# Mutating a nanobody against a Halorussus DUF7344 protein

A tyrosine on a helix, offering both an aromatic ring and a polar hydroxyl, was the most distinctive residue of this site on the DUF7344 domain-containing protein from Halorussus. The binder was a nanobody of 116 residues. All structures and effects on binding came from computation, and none was measured.

Target sequence: MTDSRLDPILGALAHPRRIAVMRCLTSEYLPIPVPSFATYLALSLFADAEADDFEEFRSEVHDSLYHVHLPILAEAGIVDYDPDLADGVIDEGPEFETAVALLEASE

Starting nanobody: EVKLVESGGGLVQPGGSLRLSCAASGSLSYFLDIGWYRQTPGKQRDLVADIVASDRLNYGDSVKGRFTISRDNTKNTVYLQMNSLKPEDTAVYYCYGKIVRRLEYWGQGTQVTVSS

Co-folded model of the target and the binder:
């Protein structure tokens, strides 16, 4: 029986891209600007991607972070992210450590 | 894929000026830190100037007031304007960039020689 507080966190982590986001975030100091983080994430994924053009792949990664994955992680309280801020940074949310612990337990 | 390419080095007389360029293969916004180090033979690379956390500028003590770092985001290029050059500024100048704490990139270097 999982803690009902965990259900939103587990839902937010139920996507391979969001798992990759979390692993990259745990290896860095936060807060981190979205453009820098998107480049790091794209570099970490590029070897396994079926893409020939890094800049095009990085652009796709950035767009999916901005429109899909960061909003989902933020709604679950895992990251602190405001897409309306000019300096777009990602910081830890109140559930960040819980999310990291859940990922480490499932490894 | 991520590349930094320096240009603009050369021979200049003491008191002269030189402008170095560092072209990045992608947007400068990808970098947390980007700037210049220099190295003389037998010594470690020393910070010359960098742009940190998007807007904070740092300079080495020996170049403050003489060198200016700047960037042009439309050309994805960082510049080092070097004025009042001295023989002790003779070195190989390296562009470096840090995308995240763990990922550092270095150019191949450009020689600057200040000699009469």
């Amino acid at each position: 029986m999982t803690d009902s507080r965990l259900d939103p966190i587990l839902g937010a982590l139920a996507h391979p891209r969001r798992i990759a986001v979390m692993r990259c975030l745990t290896s860095e100091y936060l807060p981190i600007p979205v453009p820098s983080f998107a480049t790091y994430l794209a570099l970490s994924l590029f070897a396994d991607a079926e893409a020939d053009d890094f800049e095009e792949f990085r652009s796709e990664v950035h767009d999916s972070l901005y429109h899909v994955h960061l909003p989902i992680l933020a709604e679950a309280g895992i990251v602190d992210y405001d897409p309306d801020l000019a300096d777009g940074v990602i910081d830890e949310g109140p559930e960040f450590e819980t999310a990291v612990a859940l990922l480490e337990a499932s490894e | 894929e991520v590349k930094l390419v320096e240009s603009g080095g050369g021979l200049v007389q003491p008191g002269g000026s030189l402008r170095l360029s560092c072209a990045a293969s992608g947007s400068l916004s990808y970098f947390l830190d980007i700037g210049w180090y220099r190295q003389t033979p037998g010594k470690q690379r020393d910070l010359v100037a960098d742009i940190v956390a998007s807007d904070r500028l740092n300079y080495g003590d020996s170049v403050k007031g003489r060198f200016t770092i700047s960037r042009d985001n439309t050309k994805n290029t960082v510049y080092l304007q070097m004025n009042s050059l001295k023989p002790e500024d003779t070195a190989v100048y390296y562009c470096y960039g840090k995308i995240v704490r763990r990922l550092e990139y270095w150019g191949q270097g450009t020689q600057v020689t200040v000699s009469s």

Residues were numbered sequentially along each chain, not by an antibody scheme. Each design was made from the incumbent, the best design up to that point, and compared with it. The mutations fell in CDR1 and CDR3, two of the nanobody's recognition loops. The starting nanobody could not be placed on the target with confidence.

## Alanine in place of Arg102

With alanine in place of Arg102 in CDR3, predicted binding was weaker. The mutation cut a long, positively charged side chain back to a methyl group. Losing that charge may have been unhelpful against an acidic target, but neither version had a reliable placement, so no contact could explain the result. The starting nanobody remained the incumbent.

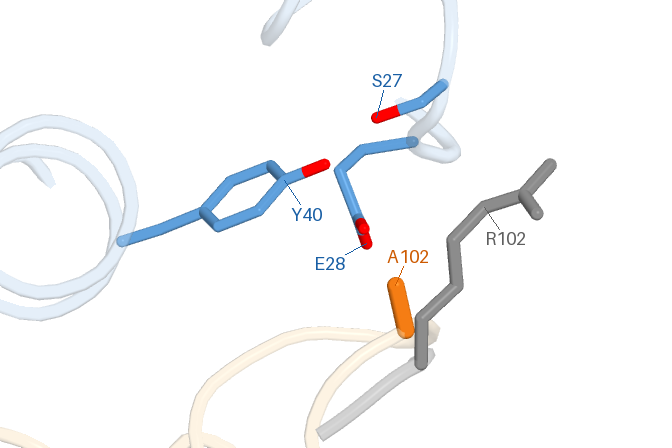
Alanine in place of Arg102, with the old side chain gray, the new one orange and target residues Ser27, Glu28 and Tyr40 blue. Each close-up shows one of several predicted models, with close polar atoms joined by dashes; the discussion ignores those that don't recur across predictions.

## Proline in place of Arg101

Proline in place of Arg101 increased predicted affinity. The nanobody now took up a definite position, with this CDR3 proline resting against Tyr29 and Ile32 in a target loop. Proline restricts the backbone and offers a compact nonpolar ring, and either property could have suited those aromatic and aliphatic neighbours. The mutation was carried forward.

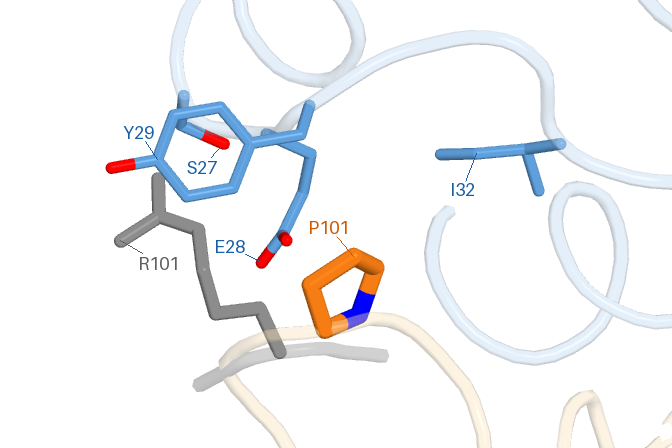
Proline in place of Arg101, with target residues Ser27, Glu28, Tyr29 and Ile32.

## Phenylalanine in place of Tyr30, tyrosine in place of Arg102

Phenylalanine in place of Tyr30, together with tyrosine in place of Arg102, made the modelled interaction much weaker. In CDR1, Tyr30 had lain against target Thr39 and Arg58, with a backbone hydrogen bond to target Ser36. Arg102 had hydrogen-bonded to the backbone of target Ser27 and met target Glu28 through packing and a backbone hydrogen bond. The new design had no dependable placement, and neither mutation could be blamed separately.

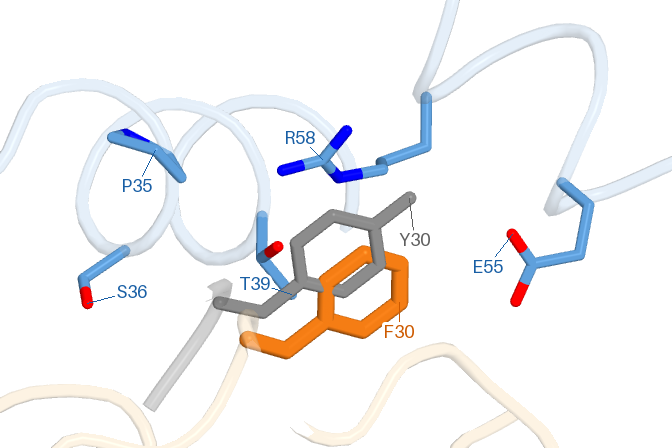
Phenylalanine in place of Tyr30, with target residues Pro35, Ser36, Thr39, Glu55 and Arg58.

## Phenylalanine in place of Leu103, asparagine in place of Tyr105

Predicted affinity was about the same with phenylalanine in place of Leu103 and asparagine in place of Tyr105, both in CDR3. The phenylalanine kept leucine's contact with target Tyr40 and also reached target Leu43. The asparagine lost tyrosine's faint touch on that leucine and found no steady partner. The effects may have cancelled, or both may have been small. Neither mutation was kept.

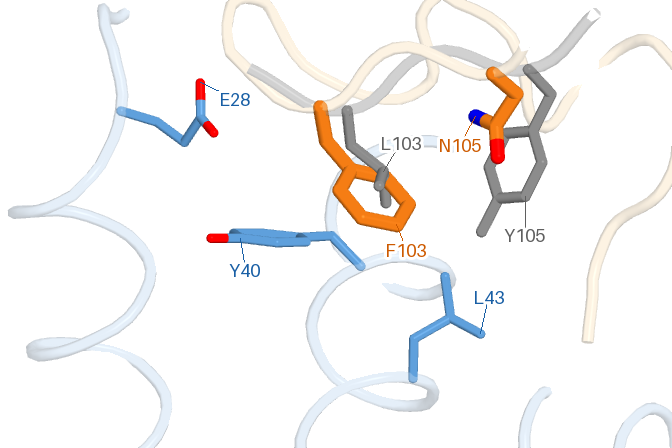
Phenylalanine in place of Leu103 and asparagine in place of Tyr105, with target residues Glu28, Tyr40 and Leu43.

## Tryptophan in place of Tyr30, threonine in place of Arg102

With tryptophan in place of Tyr30 and threonine in place of Arg102, the modelled interaction got stronger. The larger ring still lay against target Thr39 and Arg58 and extended to Phe54 and Glu55, although the backbone hydrogen bond to Ser36 disappeared. Threonine gave up the bond to target Ser27, but kept the packing and backbone bond with target Glu28 and added another hydrogen bond to it.

Broader coverage of the helices and a short hydroxyl donor beside a carboxylate were both plausible gains, but their contributions could not be separated. Both mutations entered the incumbent.

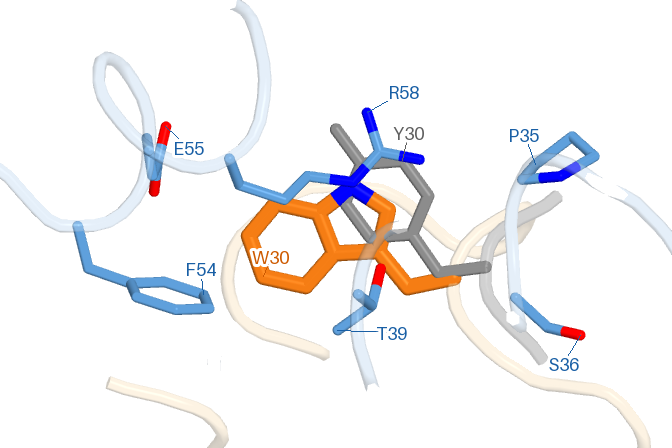
Tryptophan in place of Tyr30, with target residues Pro35, Ser36, Thr39, Phe54, Glu55 and Arg58.

## Glycine in place of Ser29, asparagine in place of Val100

Glycine in place of Ser29 and asparagine in place of Val100 sharply decreased predicted affinity. Ser29 in CDR1 had only grazed target Pro35 and Ser36, whereas Val100 in CDR3 had nestled among target Glu28, Ile32 and Tyr40. No trustworthy arrangement emerged afterwards. Glycine may have loosened its loop, or the polar amide may have suited valine's largely nonpolar surroundings poorly.

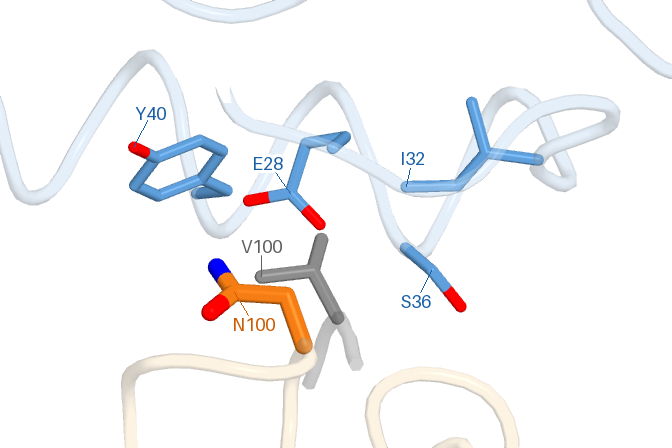
Asparagine in place of Val100, with target residues Glu28, Ile32, Ser36 and Tyr40.

## Phenylalanine in place of Ile99

Predicted binding was far weaker with phenylalanine in place of Ile99. This CDR3 isoleucine had pressed against Thr39 and Tyr40 on a target helix and made a backbone hydrogen bond to target Ser36. With phenylalanine, the nanobody's position became uncertain. Both side chains are hydrophobic, so the likelier problem was fitting a larger, flat ring into the space.

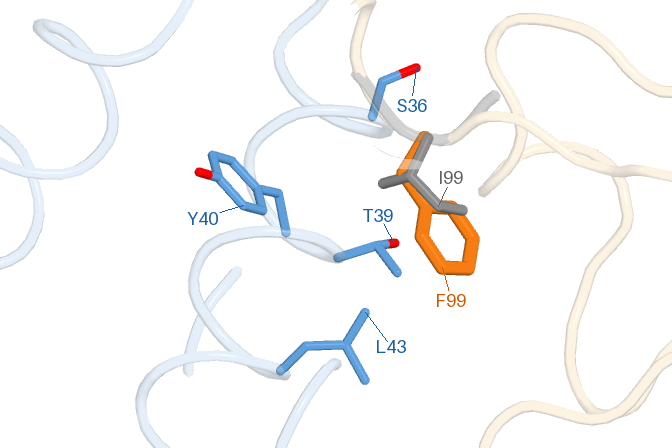
Phenylalanine in place of Ile99, with target residues Ser36, Thr39, Tyr40 and Leu43.

## Lysine in place of Gly26

Lysine in place of Gly26 greatly weakened the modelled interaction. This CDR1 glycine had brushed target Glu55, so a salt bridge might have seemed possible, yet the mutant could not be placed reliably. Glycine permits backbone angles and close approaches that other residues resist, and the loop may have depended on that freedom.

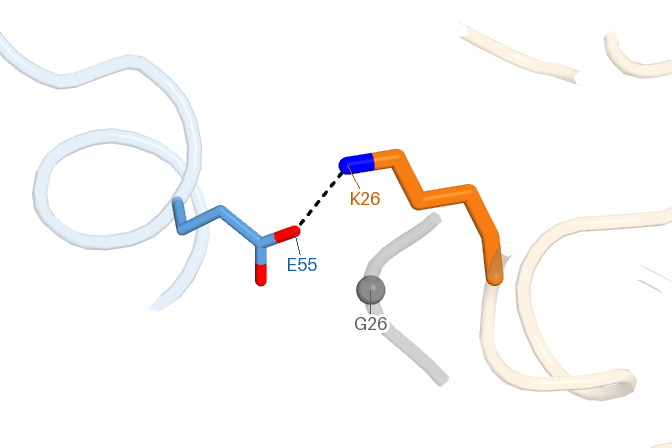
Lysine in place of Gly26, with target residue Glu55.

## Isoleucine in place of Val100

Isoleucine in place of Val100 left predicted binding essentially unchanged. The longer side chain stayed against target Tyr40 but exchanged target Glu28 and Ile32 for Tyr29. Nearby, the binder's Thr102 lost its hydrogen bonds and packing with target Glu28. The loop apparently had another, comparable way to fit, which suggested that those bonds were not indispensable. The incumbent kept valine.

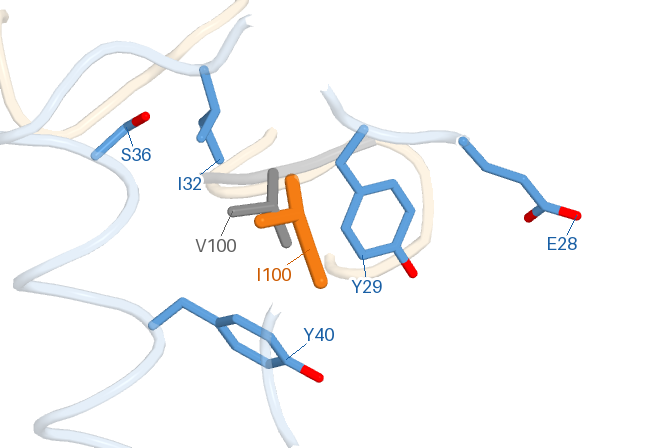
Isoleucine in place of Val100, with target residues Glu28, Tyr29, Ile32, Ser36 and Tyr40.

## Leucine in place of Trp30

Predicted affinity decreased steeply with leucine in place of Trp30. Tryptophan had spanned target Thr39, Phe54, Glu55 and Arg58, while the leucine design had no well-defined position. Leucine probably offered too little surface to cover that patch. This single mutation showed that position 30 mattered, though it did not settle whether tryptophan alone had improved on tyrosine.

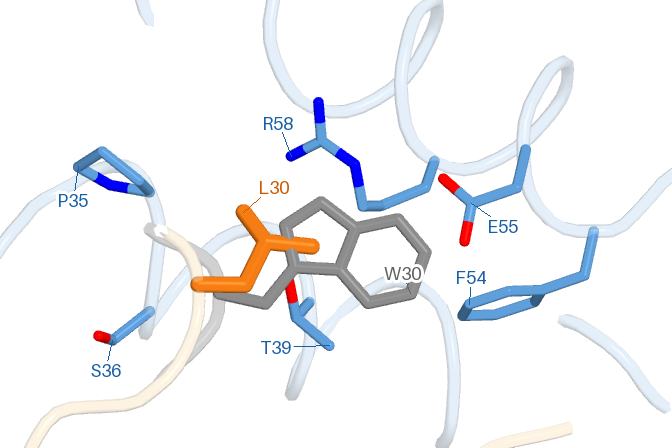
Leucine in place of Trp30, with target residues Pro35, Ser36, Thr39, Phe54, Glu55 and Arg58.

## Glutamate in place of Leu32

With glutamate in place of Leu32 in CDR1, predicted binding was much weaker. Both side chains contacted target Pro33. Elsewhere, binder Trp30 traded packing against target Glu55 for a hydrogen bond, and Val2 in the binder's framework lost contact with target Leu43. A carboxylate is costly to strip of water, and proline's nonpolar ring probably offered little in return.

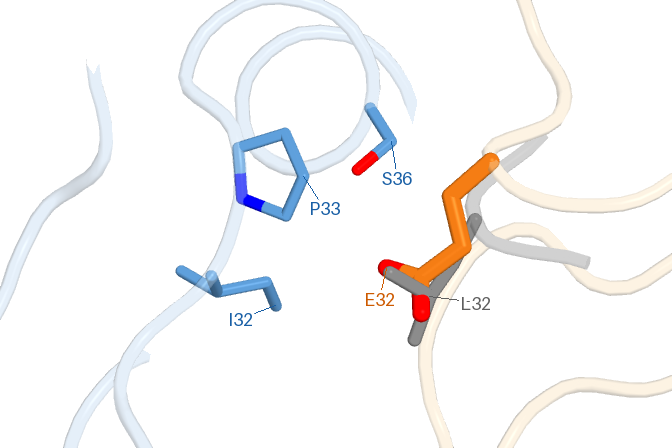
Glutamate in place of the binder's Leu32, with target residues Ile32, Pro33 and Ser36.

## Threonine in place of Val100

The modelled interaction got far weaker with threonine in place of Val100. Threonine kept valine's contacts with target Glu28, Ile32 and Tyr40 and even hydrogen-bonded to the glutamate, but binder Ile99 lost its contact with target Tyr40. Because threonine nearly matches valine in shape, and isoleucine had been tolerated, polarity was the likely cause. A new hydrogen bond need not repay the cost of burying a hydroxyl.

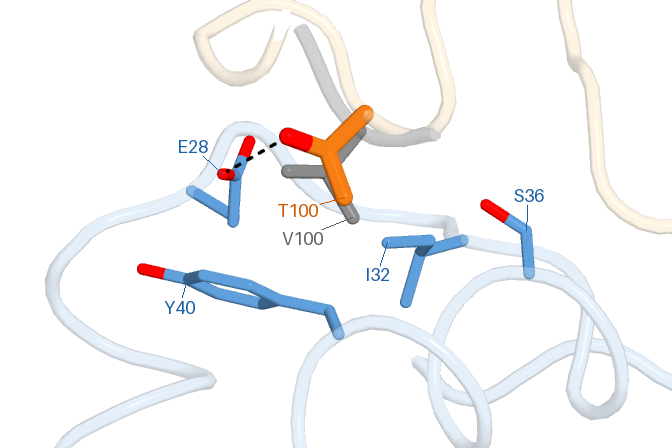
Threonine in place of Val100, with target residues Glu28, Ile32, Ser36 and Tyr40.

## Glutamate in place of Ile99

Glutamate in place of Ile99 brought a large decrease in predicted affinity. Isoleucine had sat against target Thr39 and Tyr40, and no convincing complex was found without it. Charge probably suited that surface poorly. Taken with the phenylalanine result, this suggested that the position needed both nonpolar character and a particular shape.

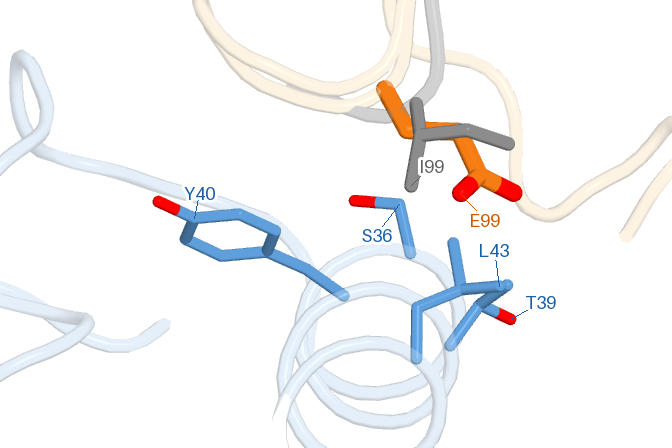
Glutamate in place of Ile99, laid onto the incumbent's pose, with target residues Ser36, Thr39, Tyr40 and Leu43.

## Tryptophan in place of Ser29

Tryptophan in place of Ser29 made predicted binding much weaker. Like serine, it only skimmed target Pro35 and Ser36, and it added a marginal contact with target Asp87. These contacts did not explain so large a loss, although the bulky ring may have strained CDR1.

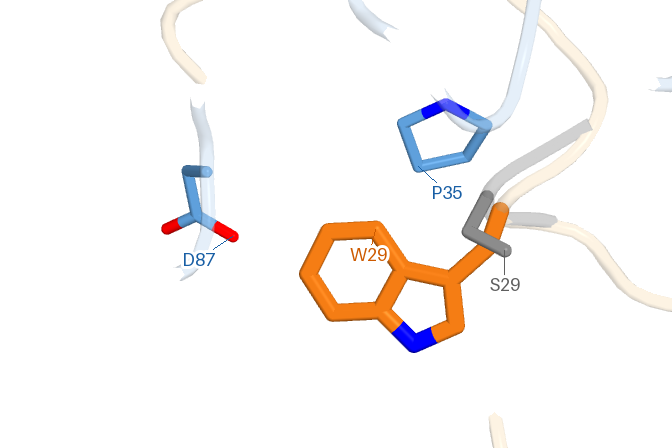
Tryptophan in place of Ser29, with target residues Pro35 and Asp87.

## Lysine in place of Pro101

Predicted affinity held roughly steady with lysine in place of Pro101. In this incumbent, proline touched target Glu28, Tyr29 and Ile32 only lightly. Lysine leaned on that tyrosine and formed a backbone hydrogen bond to the glutamate. Proline's earlier advantage over arginine therefore seemed to reflect no strict need for a ring or a neutral side chain, though the surrounding sequence had since changed. Proline stayed.

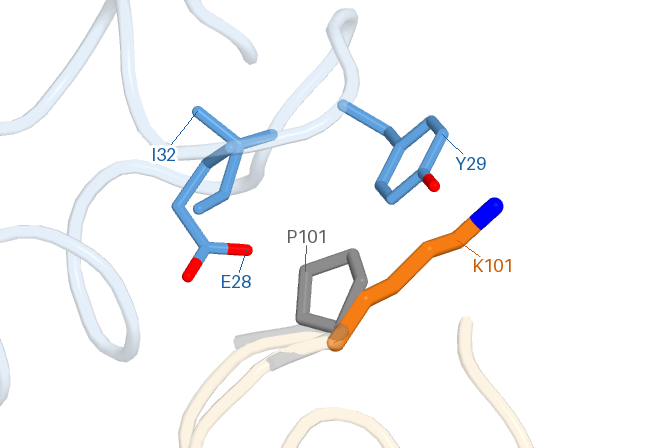
Lysine in place of Pro101, with target residues Glu28, Tyr29 and Ile32.

## Isoleucine in place of Gly26

With isoleucine in place of Gly26, the modelled interaction got much weaker. Glycine's glancing contact with target Glu55 gave way to packing against target Phe54, a reasonable-looking pairing that did not account for the loss. A charged and a hydrophobic replacement had now both fared badly, consistent with a need for glycine's small size or flexibility.

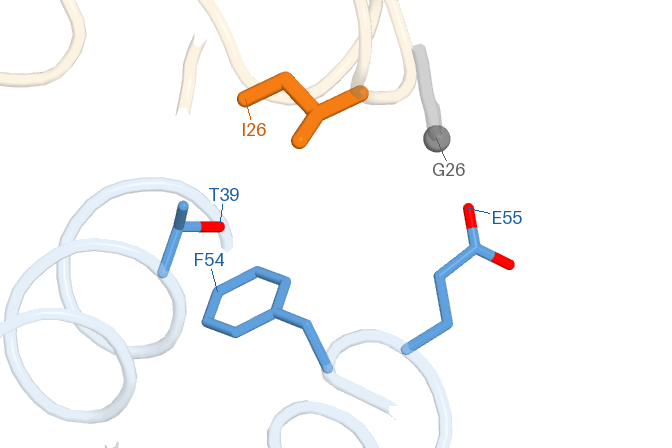
Isoleucine in place of Gly26, with target residues Thr39, Phe54 and Glu55.

## Isoleucine in place of Leu32

Predicted binding was stronger with isoleucine in place of Leu32. The side chain still rested on target Pro33, and binder Trp30 gained a backbone hydrogen bond to target Ser36, as tyrosine had once made from that position. Isoleucine branches closer to the backbone than leucine, which may have adjusted CDR1 while preserving the nonpolar contact. This design became the incumbent.

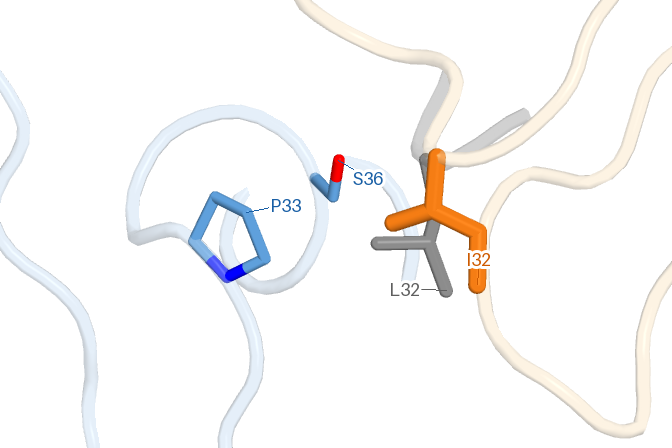
Isoleucine in place of Leu32, with target residues Pro33 and Ser36.

## The resulting nanobody and the target's preferences

The best design overall carried tryptophan in place of Tyr30, isoleucine in place of Leu32, proline in place of Arg101 and threonine in place of Arg102. Its predicted binding was far stronger than the starting nanobody's, and its interface was modelled with moderate confidence.

Final sequence: EVKLVESGGGLVQPGGSLRLSCAASGSLSWFIDIGWYRQTPGKQRDLVADIVASDRLNYGDSVKGRFTISRDNTKNTVYLQMNSLKPEDTAVYYCYGKIVPTLEYWGQGTQVTVSS

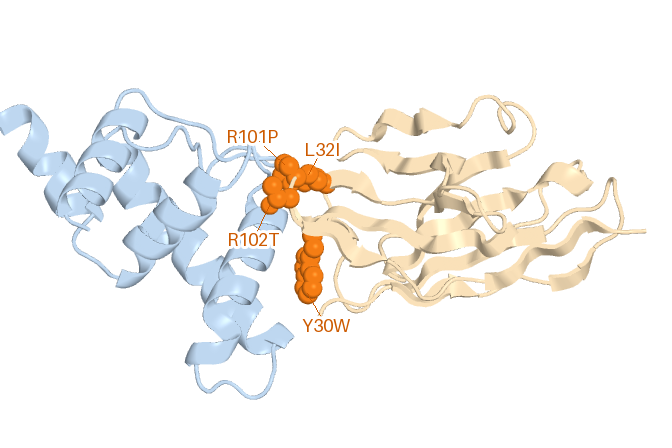
The whole final complex, with the target pale blue, the binder pale orange and the side chains that differ from the start as orange spheres.

In CDR1, the predictions favored a broad aromatic side chain at position 30, lying across target Thr39, Phe54 and Arg58 with a backbone hydrogen bond to Ser36, and isoleucine at position 32 against target Pro33. In CDR3, they favored branched nonpolar residues at positions 99 and 100, which joined Leu103 around target Tyr40. Position 101 accepted proline or lysine beside target Tyr29. Binder Thr102 supplied hydrogen bonds to target Glu28, though its own benefit was never isolated, and framework Val2 contacted target Leu43.

The predictions argued against replacing the binder's Gly26, adding bulk at 29, shrinking 30 to leucine, putting negative charge at 32 or 99, placing an aromatic ring at 99, or making 100 polar. Overall, they favored closely fitted nonpolar side chains, and an extra hydrogen bond did not make up for losing one.